Shaping a Minibinder for an HxlR-Type Helix-Turn-Helix Protein

The surface covered by the binder was a largely helical face of an HTH hxlR-type domain-containing protein from Bacteroidota, where nonpolar side chains lay among polar and charged ones. The starting minibinder, 73 residues long, placed two helices and their connecting loop against it. All structures and binding outcomes here were computed, not measured.

Target sequence: MGNNTTEPQKKINNFENLRLALLDESNKDDFCVLHQSYAILGNKWTLLVLGALMHGKKRNSDFQREIPGISPKMLTETLKKLLKYKMIGRKVYPEVPPKVEYWLTDFGKSIADPVMALLNWTKEWKDDLSAVYDGYVSL

Starting binder: NGGETEEEKRRKRKEKAALLAVMLFAMLVFLVAAIVFSDPGASDEEKKLAQELLDQAEKIFDEAEKEYEELEQ

In silico complex, binder last:
Amino acid sequence: MGNNTTEPQKKINNFENLRLALLDESNKDDFCVLHQSYAILGNKWTLLVLGALMHGKKRNSDFQREIPGISPKMLTETLKKLLKYKMIGRKVYPEVPPKVEYWLTDFGKSIADPVMALLNWTKEWKDDLSAVYDGYVSL
Amino acid sequence: NGGETEEEKRRKRKEKAALLAVMLFAMLVFLVAAIVFSDPGASDEEKKLAQELLDQAEKIFDEAEKEYEELEQ
């Protein structure tokens, strides 16, 4: 584990690392990971289900109530995909009638990290962002 | 088209990378809006703003995905 000490500090040069990942095709590893992330998460129903699960465990009826327009078939397919990717967990309670619950795994919860980074950026630059928006709206 | 030049292939790869970055950013924005939309503590105004953001992010995501797929073909 001798390589574990400075991974957070390596991110200090995030702007330069981002440019290399996006503009230099020879950096295949970073580009492949980005493409895989899109393949996994590039579906609005997937993102809506994940968003709902950020608030706690859910049953199928909860998703259908909370996600307008999702069909039972689409919900089933979305949940199966997320289970296959190990982003959510599932448990059947042997009650009468049976109860099935879903929740985020540790991997599923990890998507909160980039979400928090976006929110922190908007907070840090709040005055600048507000000034730009006010100028845009006045046009 | 098997007749593409090396220059054209390189340009397409850079365009795909840019489109992928747009799609990933839109996905993050969409997820933020989805979390707010599903928050039982969110006000009606917050849910309305979240819905608008869901729609805008979805449009950007779908347009970028369409362009990306066209480059694949």

At each step, a script made substitutions in the baseline, the best design so far. Substitutions always refer to the binder.

Step 1. Consider R10A/L24M/L28I. In the first helix, R10 had no steady partner, L24 lay against target Y38, and L28 against target P114. Predicted affinity was greatly lowered, and the baseline stood. No reliable binding pose emerged. Branching near the backbone at 28 may have fitted poorly, but no substitution could be singled out.

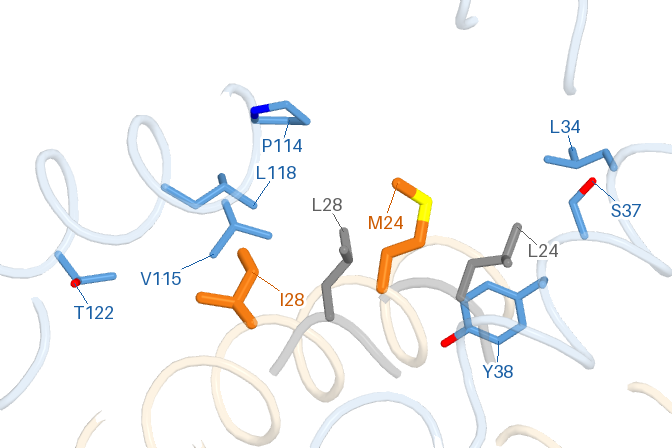
L24M and L28I near target Y38 and P114, with old side chains gray, new ones orange and target residues blue. Only one of the repeated predictions is pictured each time, with dashes for its possible hydrogen bonds; some don't hold up in repeat predictions, and the text doesn't count them.

Step 2. A21G/V29F/F37I altered residues that grazed target L22, grazed target L118 and rested on target P68, respectively. The modelled interaction was far weaker than that of the baseline, which was kept. The variant could not be placed with confidence. Glycine may have loosened the helix, or the other substitutions may have spoiled the fit.

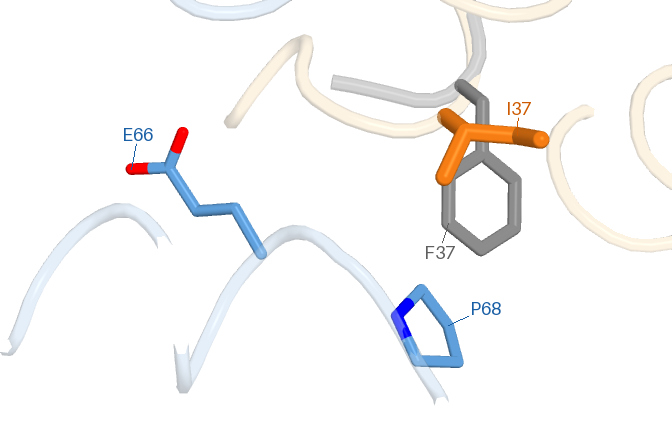
F37I beside target E66 and P68.

Step 3. A17I/L24H replaced an alanine that brushed target L22 and F31 and the leucine on target Y38. The pair was predicted to help binding and became the baseline. H24 retained Y38, added packing on target L34 and S37, and hydrogen-bonded to S37 and the L34 backbone. I17 made only glancing contacts, and binder R13 lost its salt bridge to target E25. Histidine, able both to pack and to hydrogen-bond, was the likelier contributor, though it was not tested alone.

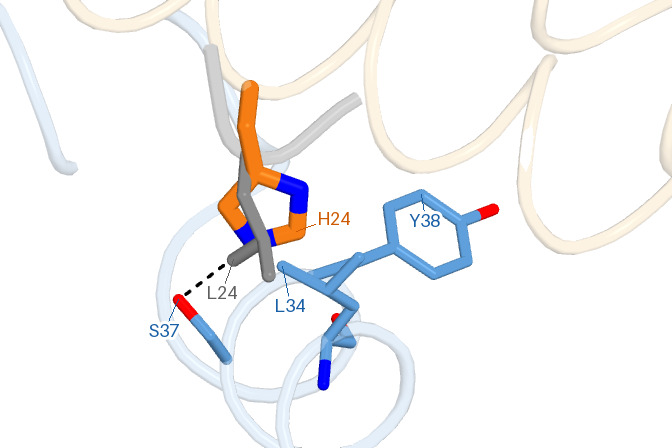
L24H with target L34, S37 and Y38.

Step 4. The binder was changed by L31F, midway along the first helix, where leucine had touched target I111 and V115. Predicted binding was enhanced, and F31 was carried forward. The ring kept both partners and reached target L47, L50, G51, M54 and A112. It apparently filled a hydrophobic pocket that leucine had only partly occupied, outweighing the loss of contacts between the binder's loop and target H55.

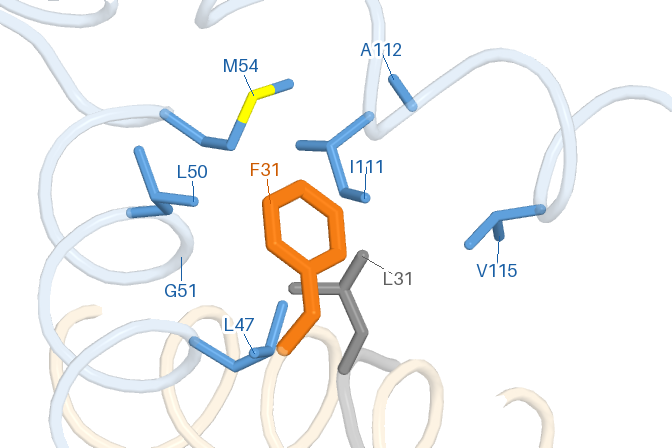
L31F among target L47, L50, G51, M54, I111, A112 and V115.

Step 5. Upon K14R, at a position with no steady target contact, the complex was predicted to form about as readily. Arginine preserved the positive charge and likewise found no lasting partner. The baseline was unchanged.

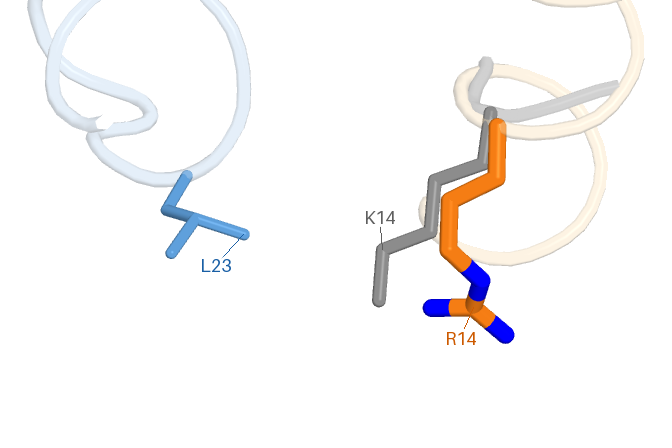
K14R near target L23.

Step 6. H24L/L28V replaced the histidine bonded to target S37 and the leucine on target P114 and V115. Computed affinity was severely compromised, and the variant was dropped. It had no dependable pose. Leucine could not supply the hydrogen bond, but the starting design had docked with L24, so suspicion also fell on the shorter, β-branched V28.

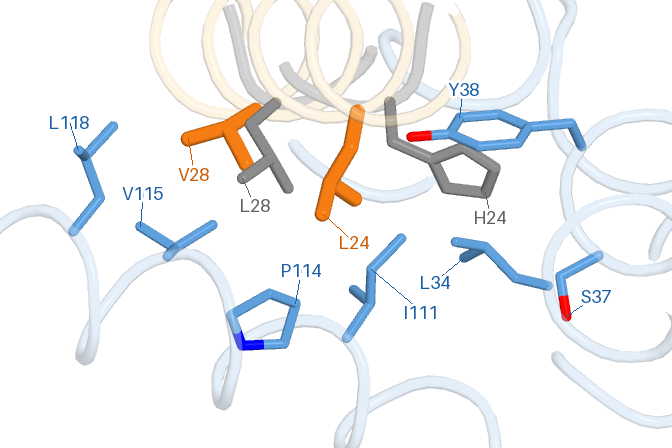
H24L and L28V with target L34, S37, Y38, P114 and V115.

Step 7. Consider M27E/Y68H. M27 lay on target L41, G42 and L47, while Y68, in the second helix, packed on target H35 and Y38 and hydrogen-bonded to H35. Predicted affinity fell sharply, so the baseline remained. No convincing complex was modelled. Burying a carboxylate among leucines was a plausible cost, although the smaller ring at 68 may have contributed.

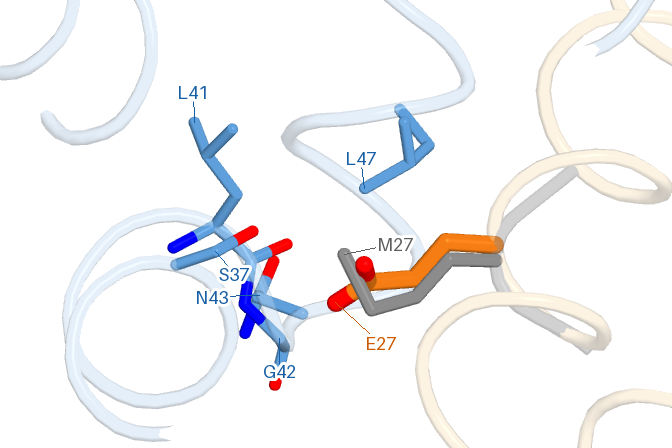
M27E, laid onto the earlier design's pose, near target L41, G42 and L47.

Step 8. R10Q/F30H/F31P changed an arginine then paired with target E25, a ring on target K44 and L47, and the ring in the hydrophobic pocket. The expected interaction was much weaker, and the substitutions were discarded. The binding pose became uncertain. Proline was the main suspect, since it disrupts helical hydrogen bonding and could hardly fill the pocket.

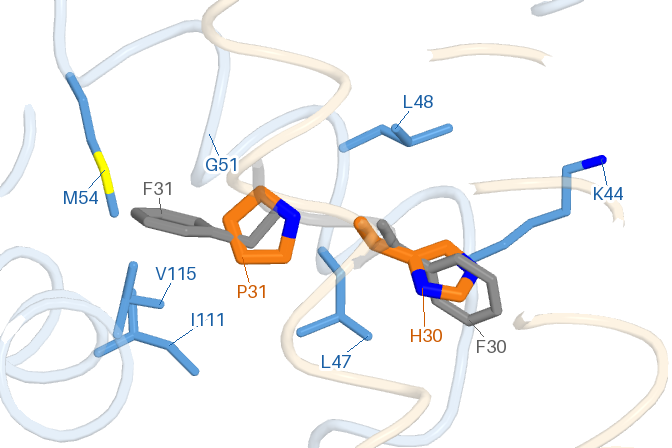
F31P and F30H with target K44, L47, M54, I111 and V115.

Step 9. In K14R/A21L/A34G, the lysine had no steady partner, binder A21 skimmed target L34, and A34 packed on target L48 and G51. The combination seemed to help predicted binding and became the baseline. L21 packed on target L34, G34 only grazed its neighbours, and binder D39 regained a backbone hydrogen bond to target H55. R14 brushed target L22 but had been neutral alone. Added packing at 21, or closer seating of the helix at 34, may therefore have been responsible.

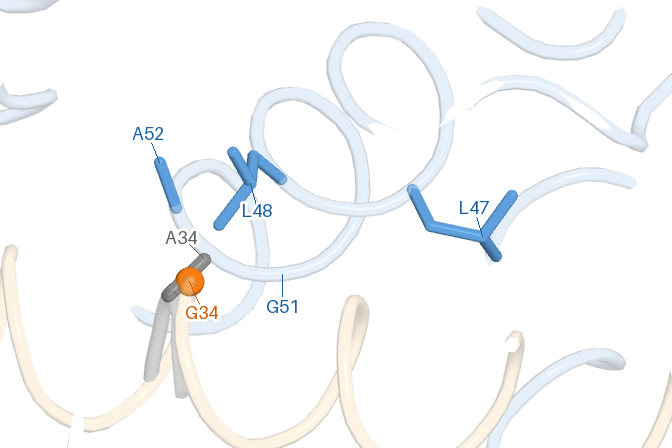
A34G facing target L47, L48, G51 and A52.

Step 10. The binder was changed by L21V/F31Y, at the leucine on target L34 and the pocket ring. There was no net effect on predicted binding, and the baseline stayed. V21 only brushed L34, while Y31 kept every pocket partner except target M54. The pocket seemed to accept a hydroxyl, and close packing at 21 appeared dispensable, unless opposing effects cancelled.

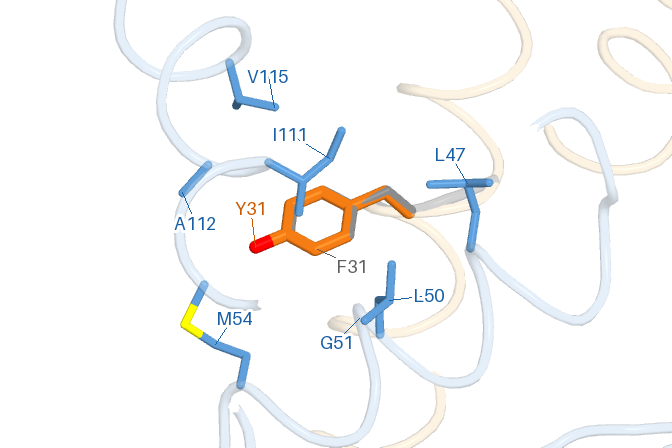
F31Y among target L47, L50, G51, M54, I111 and V115.

Step 11. S38, at the end of the first helix, touched target A52 and H55 and hydrogen-bonded to target E66. Upon S38A, the modelled complex formed about as readily, and serine was retained. Alanine packed on A52 and E66 without the bond, which was perhaps worth little in competition with water.

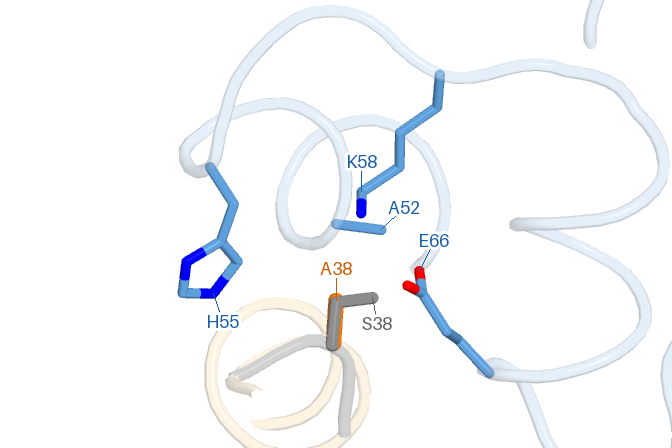
S38A with target A52, H55, K58 and E66.

Step 12. R10N replaced an arginine that by then only grazed target E25. Predicted affinity was conserved, leaving the baseline in place. Asparagine packed on E25, suggesting that this peripheral site did not need a positive charge.

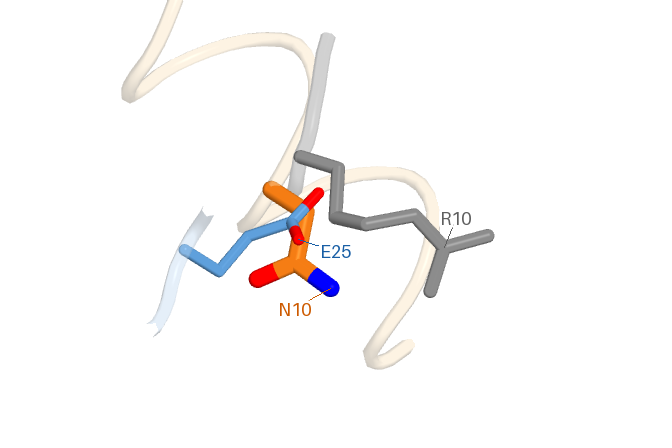
R10N beside target E25.

Step 13. Consider F31I/S38L, which replaced the pocket ring and the serine near target A52, H55 and E66. Predicted affinity was greatly lowered, and neither was kept. No trustworthy pose remained. Isoleucine may have underfilled the pocket, or leucine may have crowded a site that had accepted serine and alanine.

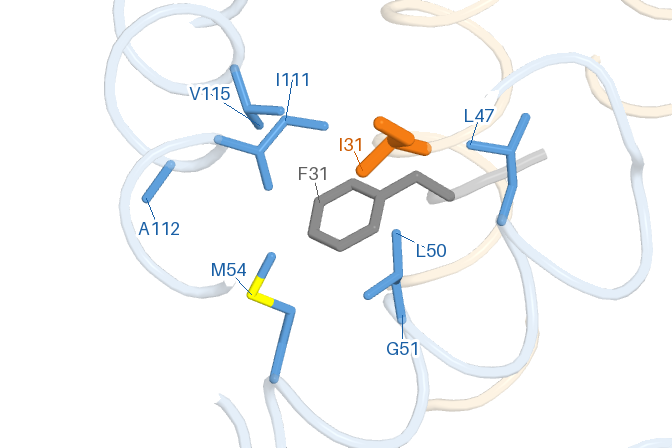
F31I among target L47, L50, M54, I111 and V115.

Step 14. R13F/M23F/F30D altered residues lying, respectively, on target E25 and F31, on target Y38, and on target K44 and L47. The computed interaction was weaker, and the baseline held. Each new side chain kept the same partners, but binder E65 and Y68 lost their packing on Y38. The bulkier F23 may have displaced them, and aspartate probably suited L47 poorly despite the nearby lysine.

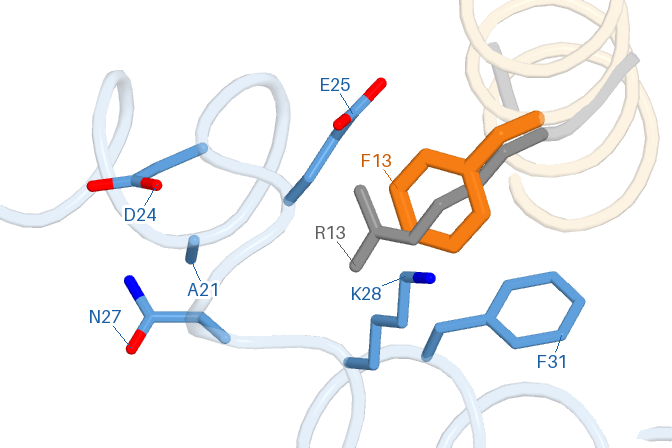
R13F with target A21, D24, E25 and F31.

Step 15. R13Y, at the same arginine on target E25 and F31, seemed not to matter for predicted binding and was not adopted. Tyrosine kept both partners, added target D24 and hydrogen-bonded to the backbone of target A21. These extra contacts brought no evident benefit, though the tolerance of a ring here hinted that the previous loss arose at 23 or 30.

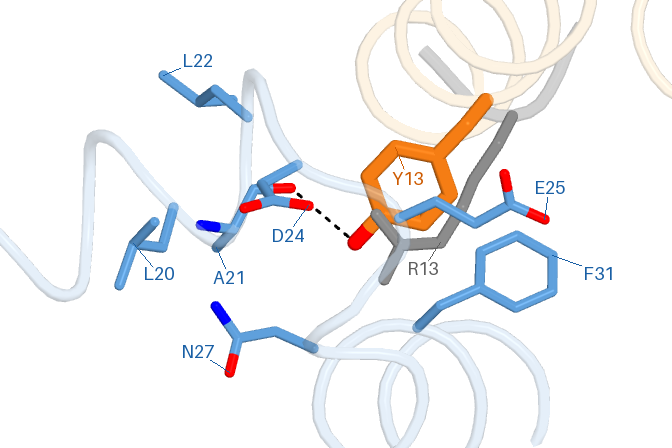
R13Y with target A21, D24, E25 and F31.

Step 16. The binder was changed by F31W/I35F/F37W. F31 occupied the pocket, I35 packed on target G51 and M54 with a backbone hydrogen bond to target H55, and F37 touched target L48 and P68. Predicted binding was heavily impaired, and the variant was set aside. The larger residues kept these contacts and added packing on target H55 and I67, but binder D39 lost its bond to H55. The contacts hardly explained so large a decline; crowding was one possibility.

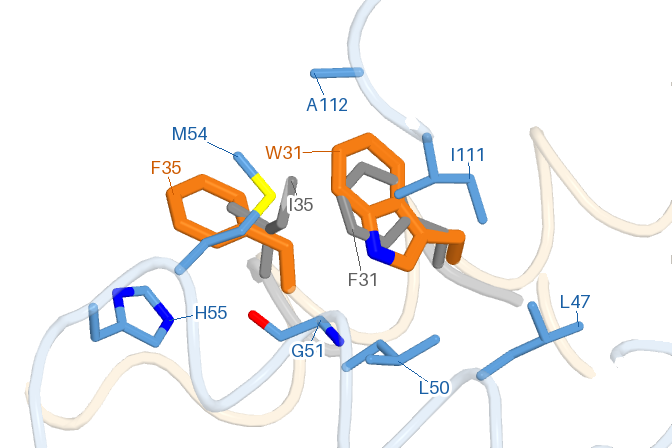
F31W and I35F with target L47, G51, M54, H55 and I111.

Step 17. I17 packed on target L22 and F31, and E58, in the second helix, formed a salt bridge with target K44. Upon I17L/E58I, the complex was expected to form about as readily, so the baseline stood. L17 lay on target A21 and L22, and I58 still packed on K44. The salt bridge appeared expendable, at least in this combination.

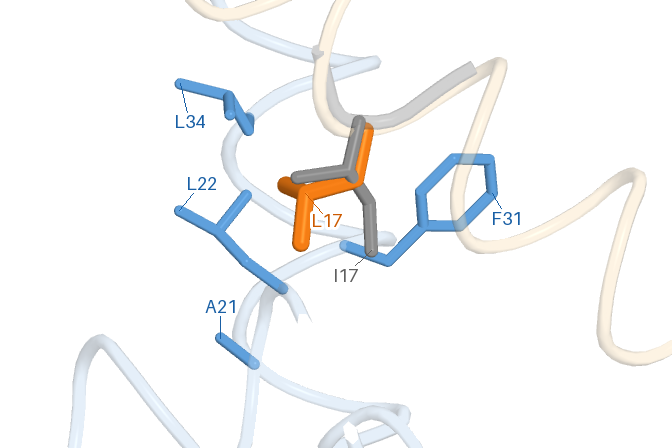
I17L with target A21, L22, F31 and L34.

The best design overall came from step 9 and carried K14R/A17I/A21L/L24H/L31F/A34G. It had a confidently modelled interface and was predicted to bind far better than the starting design.

Final binder: NGGETEEEKRRKRREKIALLLVMHFAMLVFFVAGIVFSDPGASDEEKKLAQELLDQAEKIFDEAEKEYEELEQ

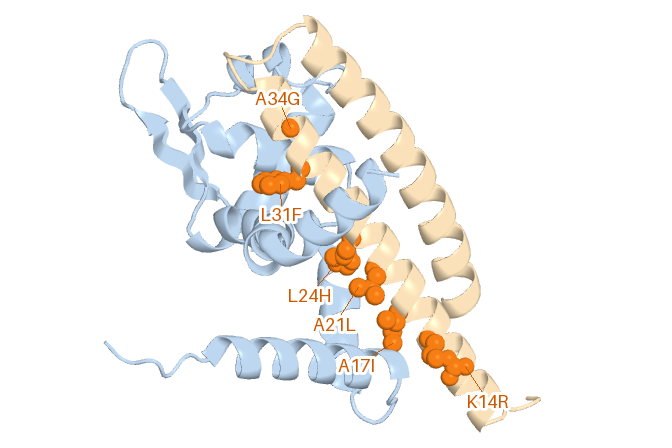
The final complex, with the target pale blue, the binder pale orange and side chains that differ from the start as orange spheres.

For this target, the predictions favored a hydrophobic first helix with phenylalanine at binder position 31, in the pocket bounded by target L47, L50, M54, I111 and V115. This was the only gain traced to a single substitution, and tyrosine appeared acceptable too. They also favored histidine at 24, hydrogen-bonded to target S37, with nonpolar support from binder M27, L28, F30, I35 and F37, and small residues at 34 and 38. The binder's loop met target H55, while F61, E65 and Y68 of its second helix covered target Y38. Binder positions 10, 13, 14, 17, 21 and 58 seemed more permissive.

The predictions disfavored variants with acidic residues at 27 or 30, β-branched residues at 28, proline or isoleucine at 31, leucine at 38, or simultaneous enlargement of 31, 35 and 37. Each of these cautions came from combined substitutions, so the individual costs remained uncertain.